# Shaping a nanobody against a DUF971 protein

An arginine, flanked by a serine and a proline in a loop beside two strands, marked the site on the target, a DUF971 domain-containing protein from Chloroflexota. All structures and binding outcomes described here were computed; none was measured.

Target sequence: MTTDQKQTPLDIAIDLKQSEVRIKWQDGHTSVYALDFLRKNCPCALCEEERKKAEATPMYVMSPDLANALGELDPSRPAEKVGQYALQFFWTDGHRSGIYTYAYLRQLG

Starting nanobody: QVQLVESGGGLVQAGGSLRLSCAASRRLSSIYSVAWFRQAPGKEREFVAKIGWFISYTTYGDSVKGRFTISRDKGKNTVYLQMDSLKPEDTAVYYCAAREGGGRYVKPEDFDYWGQGTQVTVSS

Here is the predicted structure of the unmutated complex.
Amino acid sequence: MTTDQKQTPLDIAIDLKQSEVRIKWQDGHTSVYALDFLRKNCPCALCEEERKKAEATPMYVMSPDLANALGELDPSRPAEKVGQYALQFFWTDGHRSGIYTYAYLRQLG
Amino acid sequence: QVQLVESGGGLVQAGGSLRLSCAASRRLSSIYSVAWFRQAPGKEREFVAKIGWFISYTTYGDSVKGRFTISRDKGKNTVYLQMDSLKPEDTAVYYCAAREGGGRYVKPEDFDYWGQGTQVTVSS
Repeated sequence: MTTDQKQTPLDIAIDLKQSEVRIKWQDGHTSVYALDFLRKNCPCALCEEERKKAEATPMYVMSPDLANALGELDPSRPAEKVGQYALQFFWTDGHRSGIYTYAYLRQLG
Repeated sequence: QVQLVESGGGLVQAGGSLRLSCAASRRLSSIYSVAWFRQAPGKEREFVAKIGWFISYTTYGDSVKGRFTISRDKGKNTVYLQMDSLKPEDTAVYYCAAREGGGRYVKPEDFDYWGQGTQVTVSS
């Protein structure tokens, strides 16, 4: 299986009842992501910086947005594709700046 | 232009089931979501269920949650509405509708393409 096949989604499903995103990849692998996991691993600059601070300083108190992230998506507009290469998720906390490339998503699971 | 054709309507006894189909005239690649609405005589069109076309995600109206299931088959260019535990108040003309853009939309005026409808009648 080529790198392109490992990062090419054939099917993407969001199950709000189970709080999961499922992606079937062209190479046959299926990724399953809990929504709270995706929110806490948001790839935007602010979320990455918060994770770096938490890693470096165990007593660090995360920002309210990340600390209180429940992993809930907007039920009427949970996500949209970005070009041919990524997804954007619309969290109920108003956060939407993360662009989850398919490469990143495959790396996560 | 997308043309939508509903089928599967009919007469059924309360407690019974029906499956509606919405077939599209061409691939729905430009379509963000497909929804079912219904309209009983003398009432406005009511949102029933919505499914994302590229990303499979479902939304249901409160009156049908737990009883109806929306699904899609991208290869057949078709959306389905499985209706279980039917009640007389589910009697209506059911319409399939599609919207090109994304966003938070469950109102009839937000949908760009409409089928002509299929009648569902639930007898007591």

In the starting model, the binder's CDR2 loop paired its backbone with target Ile12 and Ile14 and placed Ile55 between the two strands. CDR1 touched target Glu80, CDR3 reached target Asp74, Ser76 and Glu80, and framework Arg72 formed a salt bridge with target Asp11.

## CDR3 and CDR1 around the target's Arg77 loop

The first mutant changed binder Arg99, which had no steady target contact, to Asp. It ranked better and became the current lead. Asp99 made no steady contact either, but the backbones of binder Gly102 and Arg104 gained hydrogen bonds to target Arg77 and Ser76, while Gly103 lost its bond to target Glu80. Reversing the charge may have helped CDR3 settle near the target's arginine.

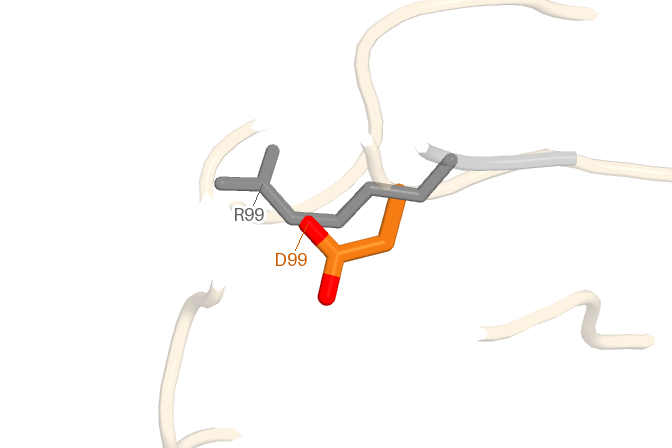
Arg99 to Asp, with the old side chain gray and the new one orange; target residues, blue in close-ups, were too distant to draw. Throughout, dashed lines are the polar contacts of just the one model drawn; the description keeps to bonds found in a majority of the models.

Tyr32 to Arg was paired with Arg104 to Gly. Tyr32 had rested on target Glu80, while Arg104 had bonded to target Ser76 and lain near the like charges of target Arg77 and Arg96. The ranking was about the same, so the current lead stayed. Arg32 formed a salt bridge with Glu80 but also approached Arg77, effects that may have cancelled. Gly104 kept the Ser76 bond, which needed only backbone.

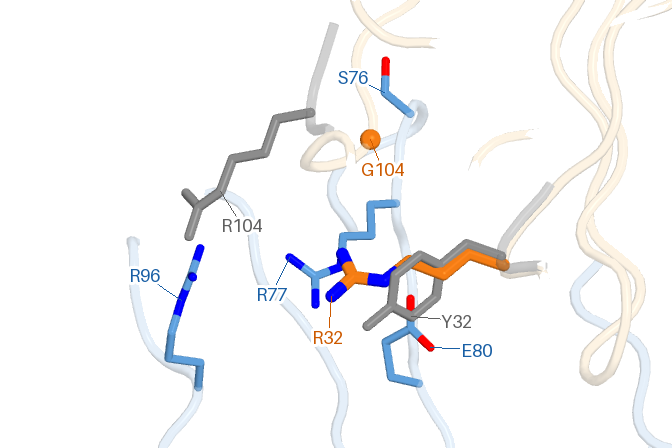
Tyr32 to Arg and Arg104 to Gly, with target Ser76, Arg77, Glu80 and Arg96.

Arg104 to Pro, at the same Ser76 contact, came with Val106 to Phe, where valine had only grazed that target serine. The pair was neutral by the score and was not kept. Proline, which lacks a backbone NH, lost the hydrogen bond, while Phe106 lay against Ser76 and perhaps compensated.

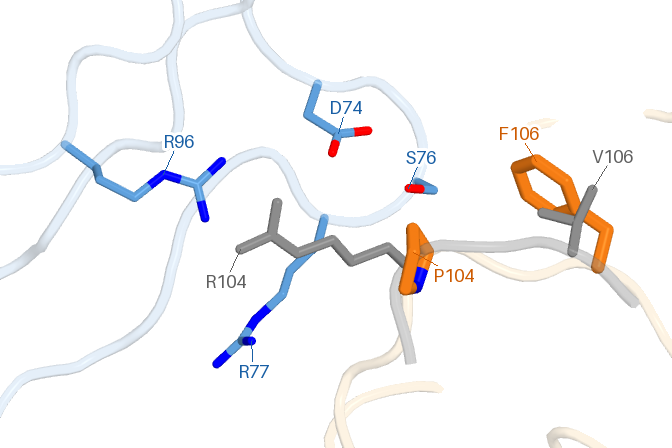
Arg104 to Pro and Val106 to Phe, with target Asp74, Ser76, Arg77 and Arg96.

Tyr105 to Thr and Val106 to Tyr replaced a residue with no steady contact and the valine beside target Ser76. The modelled interaction got stronger, and both substitutions entered the current lead. Thr105 still had no steady partner, but Tyr106 pressed against Ser76 and hydrogen-bonded to its backbone, and binder Tyr32 gained contact with target Arg77. The tyrosine hydroxyl was a plausible cause, although neither substitution was tested alone.

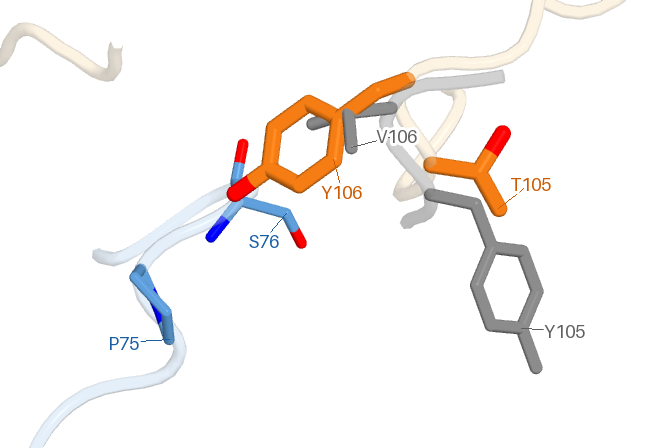
Tyr105 to Thr and Val106 to Tyr, with target Pro75 and Ser76.

## Contacts along target Pro75 to Pro78

Next came Tyr57 to Asp with Gly102 to Arg. Tyr57 had covered target Arg77 and Pro78, and the Gly102 backbone had bonded to Arg77. The mutant was computed to be highly unfavorable and was dropped. It could not be placed reliably on the target, so either lost ring packing or an added positive charge near Arg77 might have been responsible.

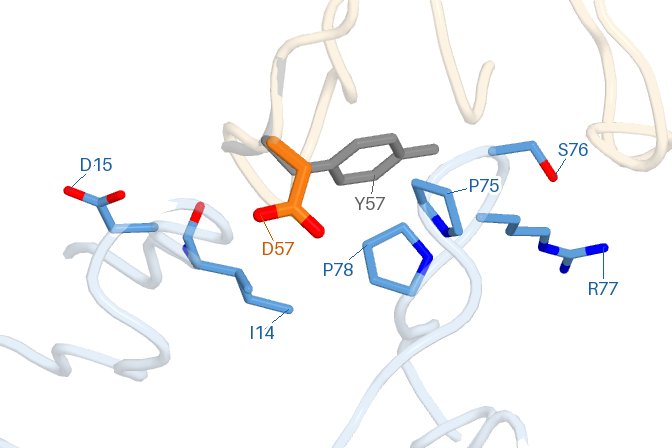
Tyr57 to Asp, overlaid on the earlier design's pose, with target Ile14, Arg77 and Pro78.

Arg104 to Ser and Tyr106 to Arg altered two partners of target Ser76; Arg104 had also leaned on target Arg77 and Phe90. The modelled interaction hardly changed, and the current lead stood. Ser104 made only glancing contacts, but Arg106 hydrogen-bonded to Ser76, suggesting that another long donor could stand in for tyrosine.

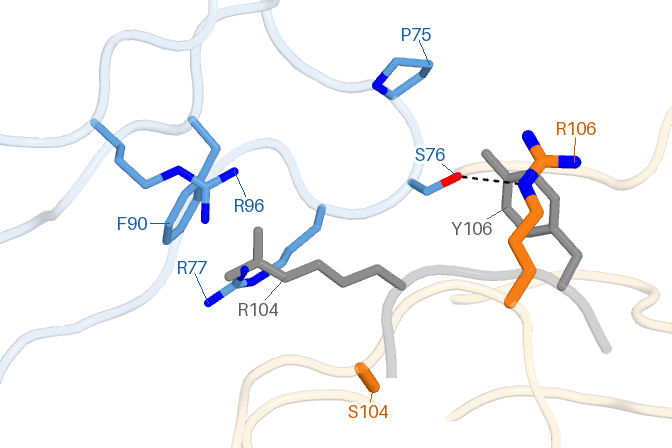
Arg104 to Ser and Tyr106 to Arg, with target Ser76, Arg77 and Phe90.

Thr59 to Ser and Tyr106 to Thr shortened side chains that had bonded to the backbones of target Pro75 and Ser76, respectively. This mutant was inferior by the score and was set aside. Ser59 merely brushed Pro75, and Thr106 had no steady contact. The missing hydrogen bonds probably explained the decline, in unknown shares.

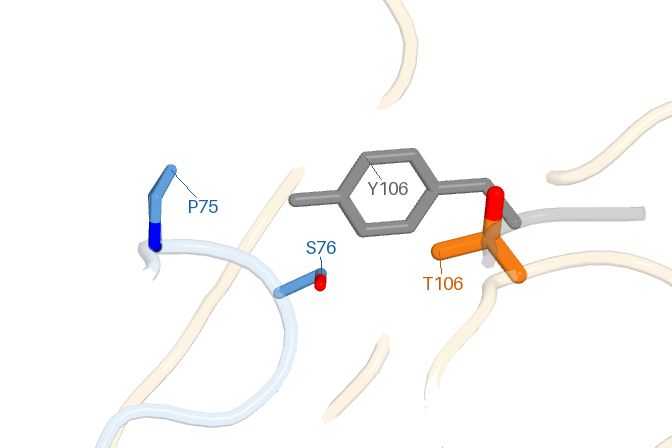
Tyr106 to Thr, with target Pro75 and Ser76.

Another mutant combined Tyr32 to Phe with Tyr57 to Asp. Both tyrosines had touched target Arg77, with Tyr32 also on target Glu80 and Tyr57 on target Pro78. It ranked far worse than the current lead and yielded no dependable pose. Suspicion fell on Asp57, now common to two large losses, though it was never isolated.

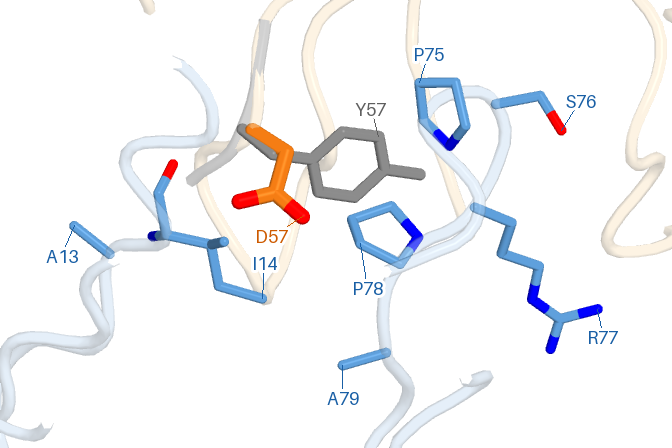
Tyr57 to Asp, superimposed on the earlier design's pose, with target Arg77, Pro78 and Ala79.

## CDR2 against the target's strands

Phe54 to Tyr and Ile55 to Tyr were made together. Phe54 had contacted target Ile12 and Lys81, while Ile55 had nestled among target Ile12, Ile14, Ala79, Glu80 and Leu87. The modelled interaction got much weaker, and the pair was discarded. No trustworthy pose emerged; a bulky ring with a polar tip may have fitted the largely nonpolar patch poorly.

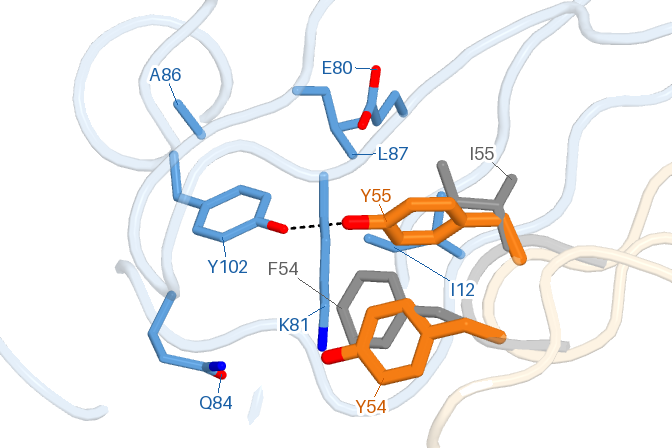
Phe54 to Tyr and Ile55 to Tyr, with target Ile12, Glu80, Lys81 and Leu87.

Phe54 to Arg replaced that same ring beside target Ile12 and Lys81, while Tyr106 to Ile replaced a hydrogen-bond partner of target Ser76. The combination was computed to be unfavorable and was not kept. Arg54 formed a salt bridge with target Glu80, binder Ile55 traded target Leu87 for Lys81, and Ile106 scarcely reached Ser76. The new charge pair apparently did not repay the lost packing and hydrogen bond.

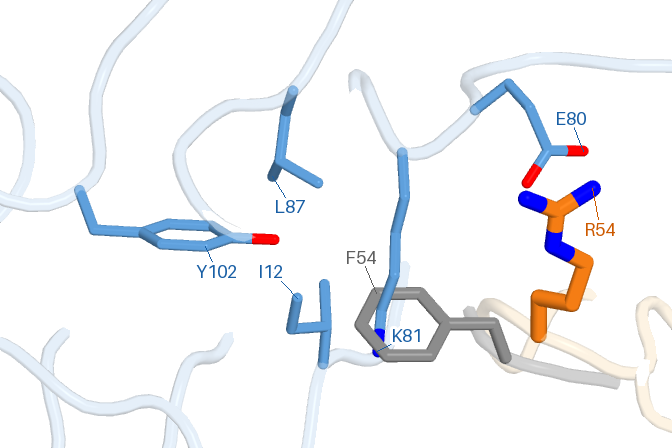
Phe54 to Arg, with target Ile12, Glu80 and Lys81.

Ile55 to Ala and Ser56 to Asn changed the residue between the strands and its neighbor, whose backbone had paired with target Ile12 and Ile14. By the score, the mutant was far inferior to the current lead. Asn56 preserved the pairing, whereas Ala55 touched only Ile12 and Ile14, giving up target Ala79, Glu80 and Leu87. An underfilled patch was therefore the likelier explanation.

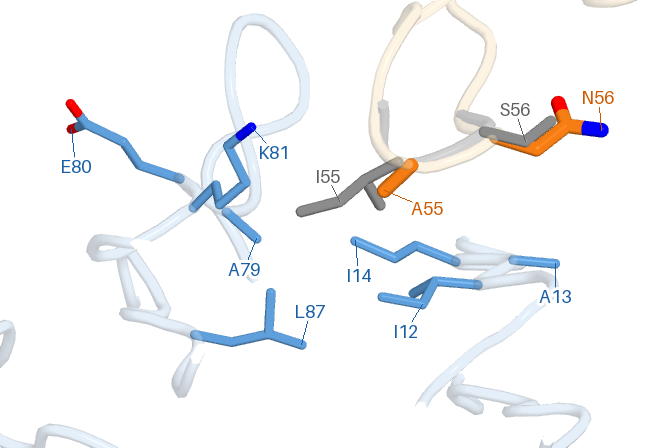
Ile55 to Ala and Ser56 to Asn, with target Ile12, Ile14, Ala79 and Leu87.

## The CDR1 edge and the CDR2 flank

Ser29, in marginal contact with target Lys81, was changed to Trp. The mutant ranked level with the current lead and was not adopted. Trp29 also only skimmed Lys81, so the extra bulk seemed to find nothing to cover.

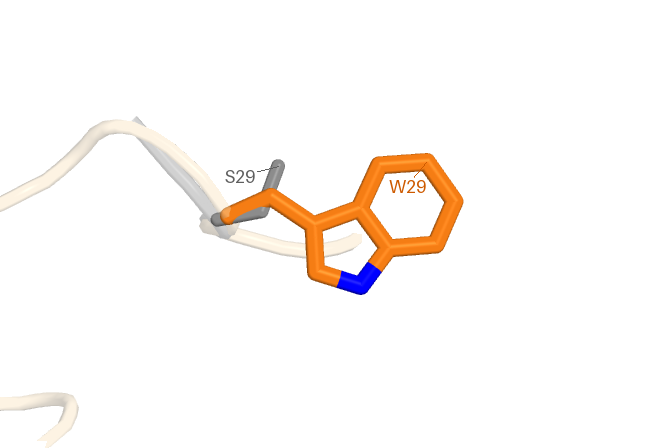
Ser29 to Trp, with no target residue near enough to draw.

Tyr57 to Met and Tyr106 to Arg exchanged the rings that had lain on target Arg77 and Pro78 and on target Ser76. The modelled interaction weakened sharply, and the mutant was dropped without a reliable pose. Because Arg106 had been tolerated in another pairing, Met57 was the likelier cause, perhaps because a flexible chain could not replace a flat ring.

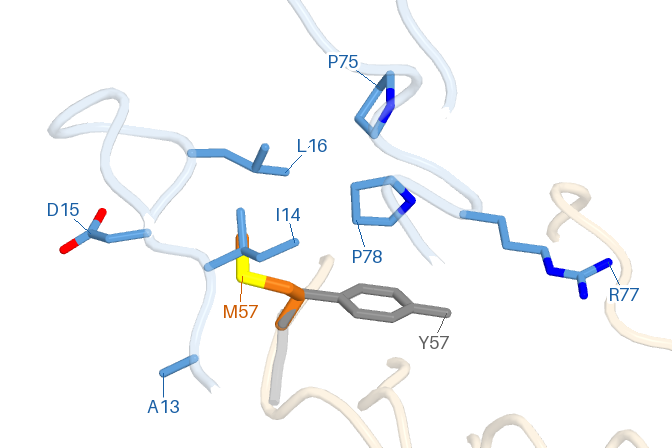
Tyr57 to Met, overlaid on the earlier design's pose, with target Ile14, Arg77 and Pro78.

Tyr57 to Arg, again over target Arg77 and Pro78, was combined with Thr59 to Ser at the bond to target Pro75. This pair was computed to be strongly unfavorable, leaving the current lead in place. Its pose was too uncertain to interpret, but lost packing and repulsion from Arg77 were both plausible.

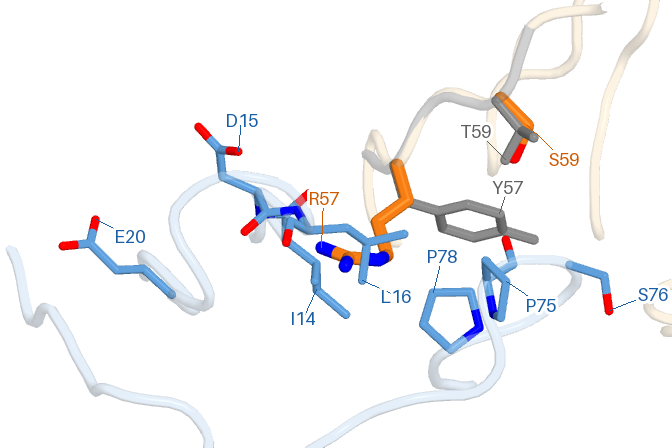
Tyr57 to Arg and Thr59 to Ser, placed on the earlier design's pose, with target Pro75, Ser76 and Pro78.

## The three CDRs across loop and strands

Ile31 to Asn changed a residue without steady contacts, and Arg104 to Ser changed one touching target Ser76, Arg77 and Phe90. The ranking barely moved, and neither was carried forward from this mutant. Asn31 met target Glu80 and bonded to the backbone of target Lys81, while Ser104 held Ser76 and Arg77 but lost Phe90. Gain and loss may have balanced, or both may have mattered little.

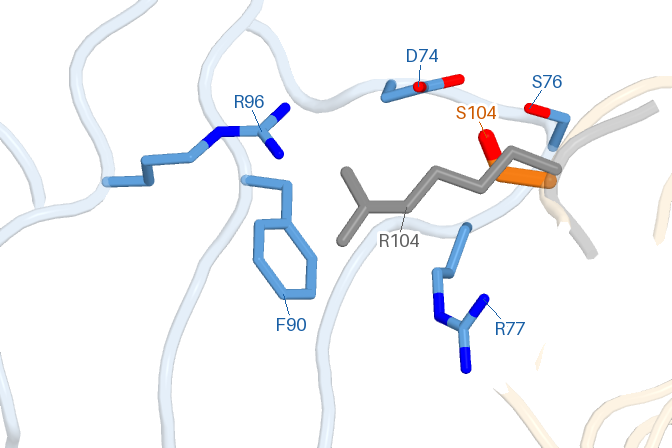
Arg104 to Ser, with target Ser76, Arg77 and Phe90.

Ile31 to Asn was then paired with Ser56 to Thr, where serine had touched target Ala13 and bonded along its strand. Superior by the score, this mutant became the current lead. Thr56 kept the same contacts, and Asn31 added a backbone bond to target Arg77 to its contacts with target Glu80 and Lys81. Binder Asp99 now formed a salt bridge with Arg77, and Gly102 switched its bond to Glu80, although binder Lys50 came near Arg77 and Ile55 lost target Leu87. Threonine's preference for strand geometry may have complemented Asn31, but the credit could not be divided.

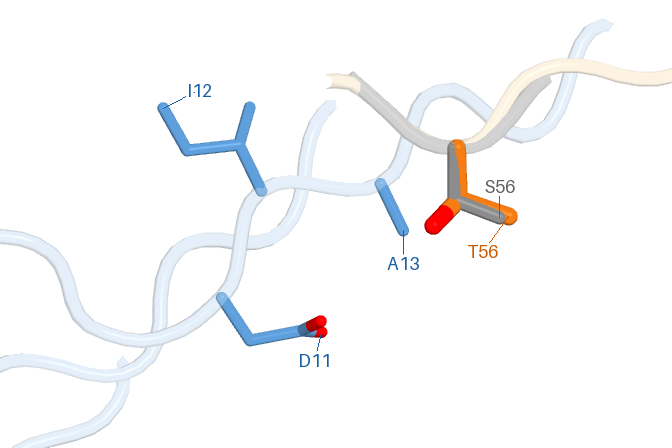
Ser56 to Thr, with target Asp11, Ile12 and Ala13.

Glu100 to Arg accompanied Arg104 to Pro. Glu100 had no steady partner, whereas Arg104 had a salt bridge with target Asp74 and contacts with target Ser76 and Phe90. The computed effect was negligible, and the current lead remained. Arg100 found no partner, Pro104 rested against target Asp74 and Arg96, and the backbone of binder Thr105 picked up a bond to Ser76, possibly making up the difference.

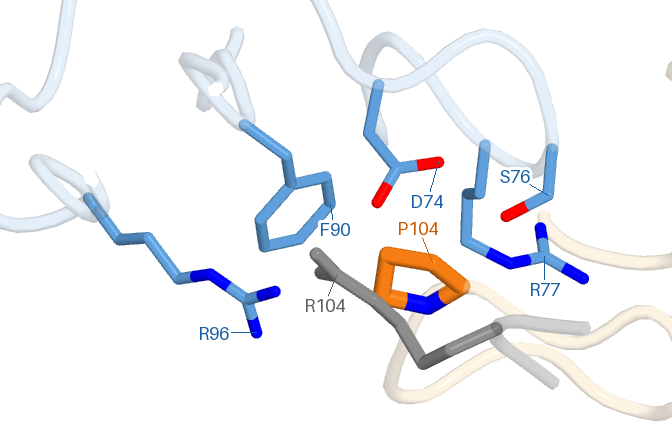
Arg104 to Pro, with target Asp74, Ser76, Phe90 and Arg96.

Ile55 to Tyr was tested alone, replacing the side chain set among target Ile12, Ile14, Ala79 and Glu80. It ranked far worse and was rejected, with no credible pose. This substitution thus sufficed for a large loss. Together with the alanine mutant, it suggested a patch sensitive to both size and shape.

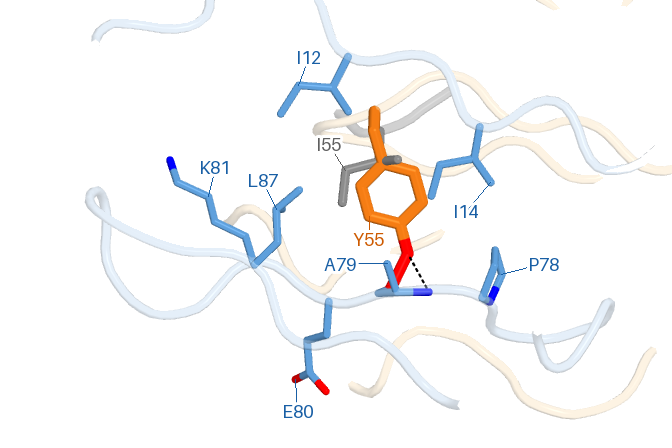
Ile55 to Tyr, with target Ile12, Ile14, Ala79 and Glu80.

Tyr57 to Ile, another single substitution, replaced the ring on target Arg77 and Pro78. The modelled interaction became far weaker, and the current lead was retained. No reliable pose was found, but nonpolar character alone appeared insufficient; a flat aromatic face probably suited the proline and arginine better.

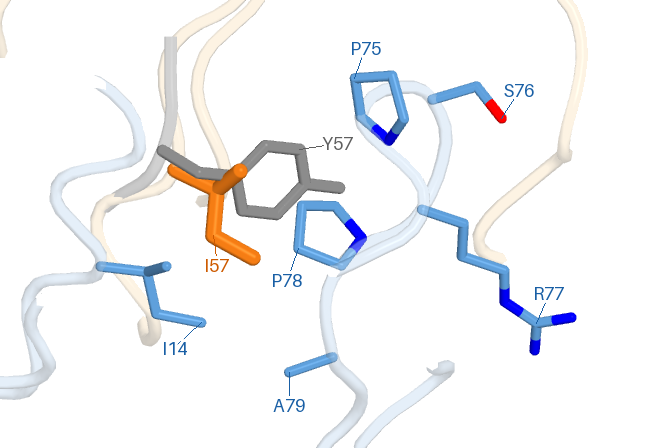
Tyr57 to Ile, with target Ile14, Arg77 and Pro78.

## The whole interface

The best design carried Ile31 to Asn, Ser56 to Thr, Arg99 to Asp, Tyr105 to Thr and Val106 to Tyr. It ranked far better than the start, and its interface was predicted with moderate confidence.

Final nanobody: QVQLVESGGGLVQAGGSLRLSCAASRRLSSNYSVAWFRQAPGKEREFVAKIGWFITYTTYGDSVKGRFTISRDKGKNTVYLQMDSLKPEDTAVYYCAADEGGGRTYKPEDFDYWGQGTQVTVSS

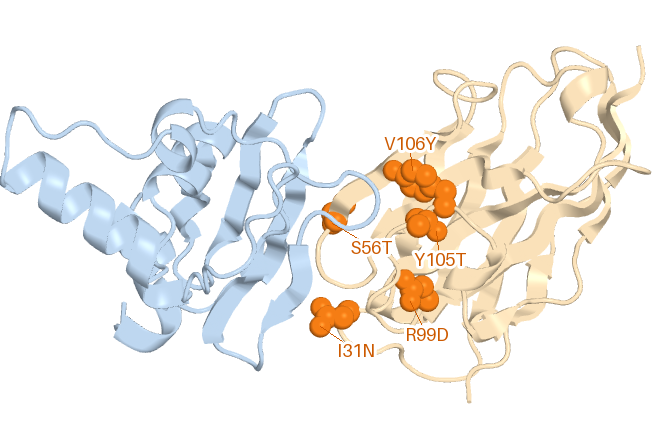
The final complex, with the target pale blue, the binder pale orange and side chains that differ from the start as orange spheres.

The predictions favored a conserved CDR2 core: a branched, nonpolar Ile55 between the target's strands, backbone pairing from position 56 to target Ile12 and Ile14, and the Tyr57 ring over target Arg77 and Pro78. Around it they favored Asp over Arg at binder position 99 and, on the evidence of paired substitutions, Asn31 with Thr56 and a long hydrogen-bond donor at 106 reaching target Ser76. Binder position 104 tolerated several side chains, and bulk at 29 brought no computed gain.

The predictions disfavored shrinking or enlarging Ile55 and giving up the ring of Tyr57. Less certainly, because these substitutions came in pairs, they argued against replacing Phe54, trimming Thr59 or putting a short branched side chain at 106.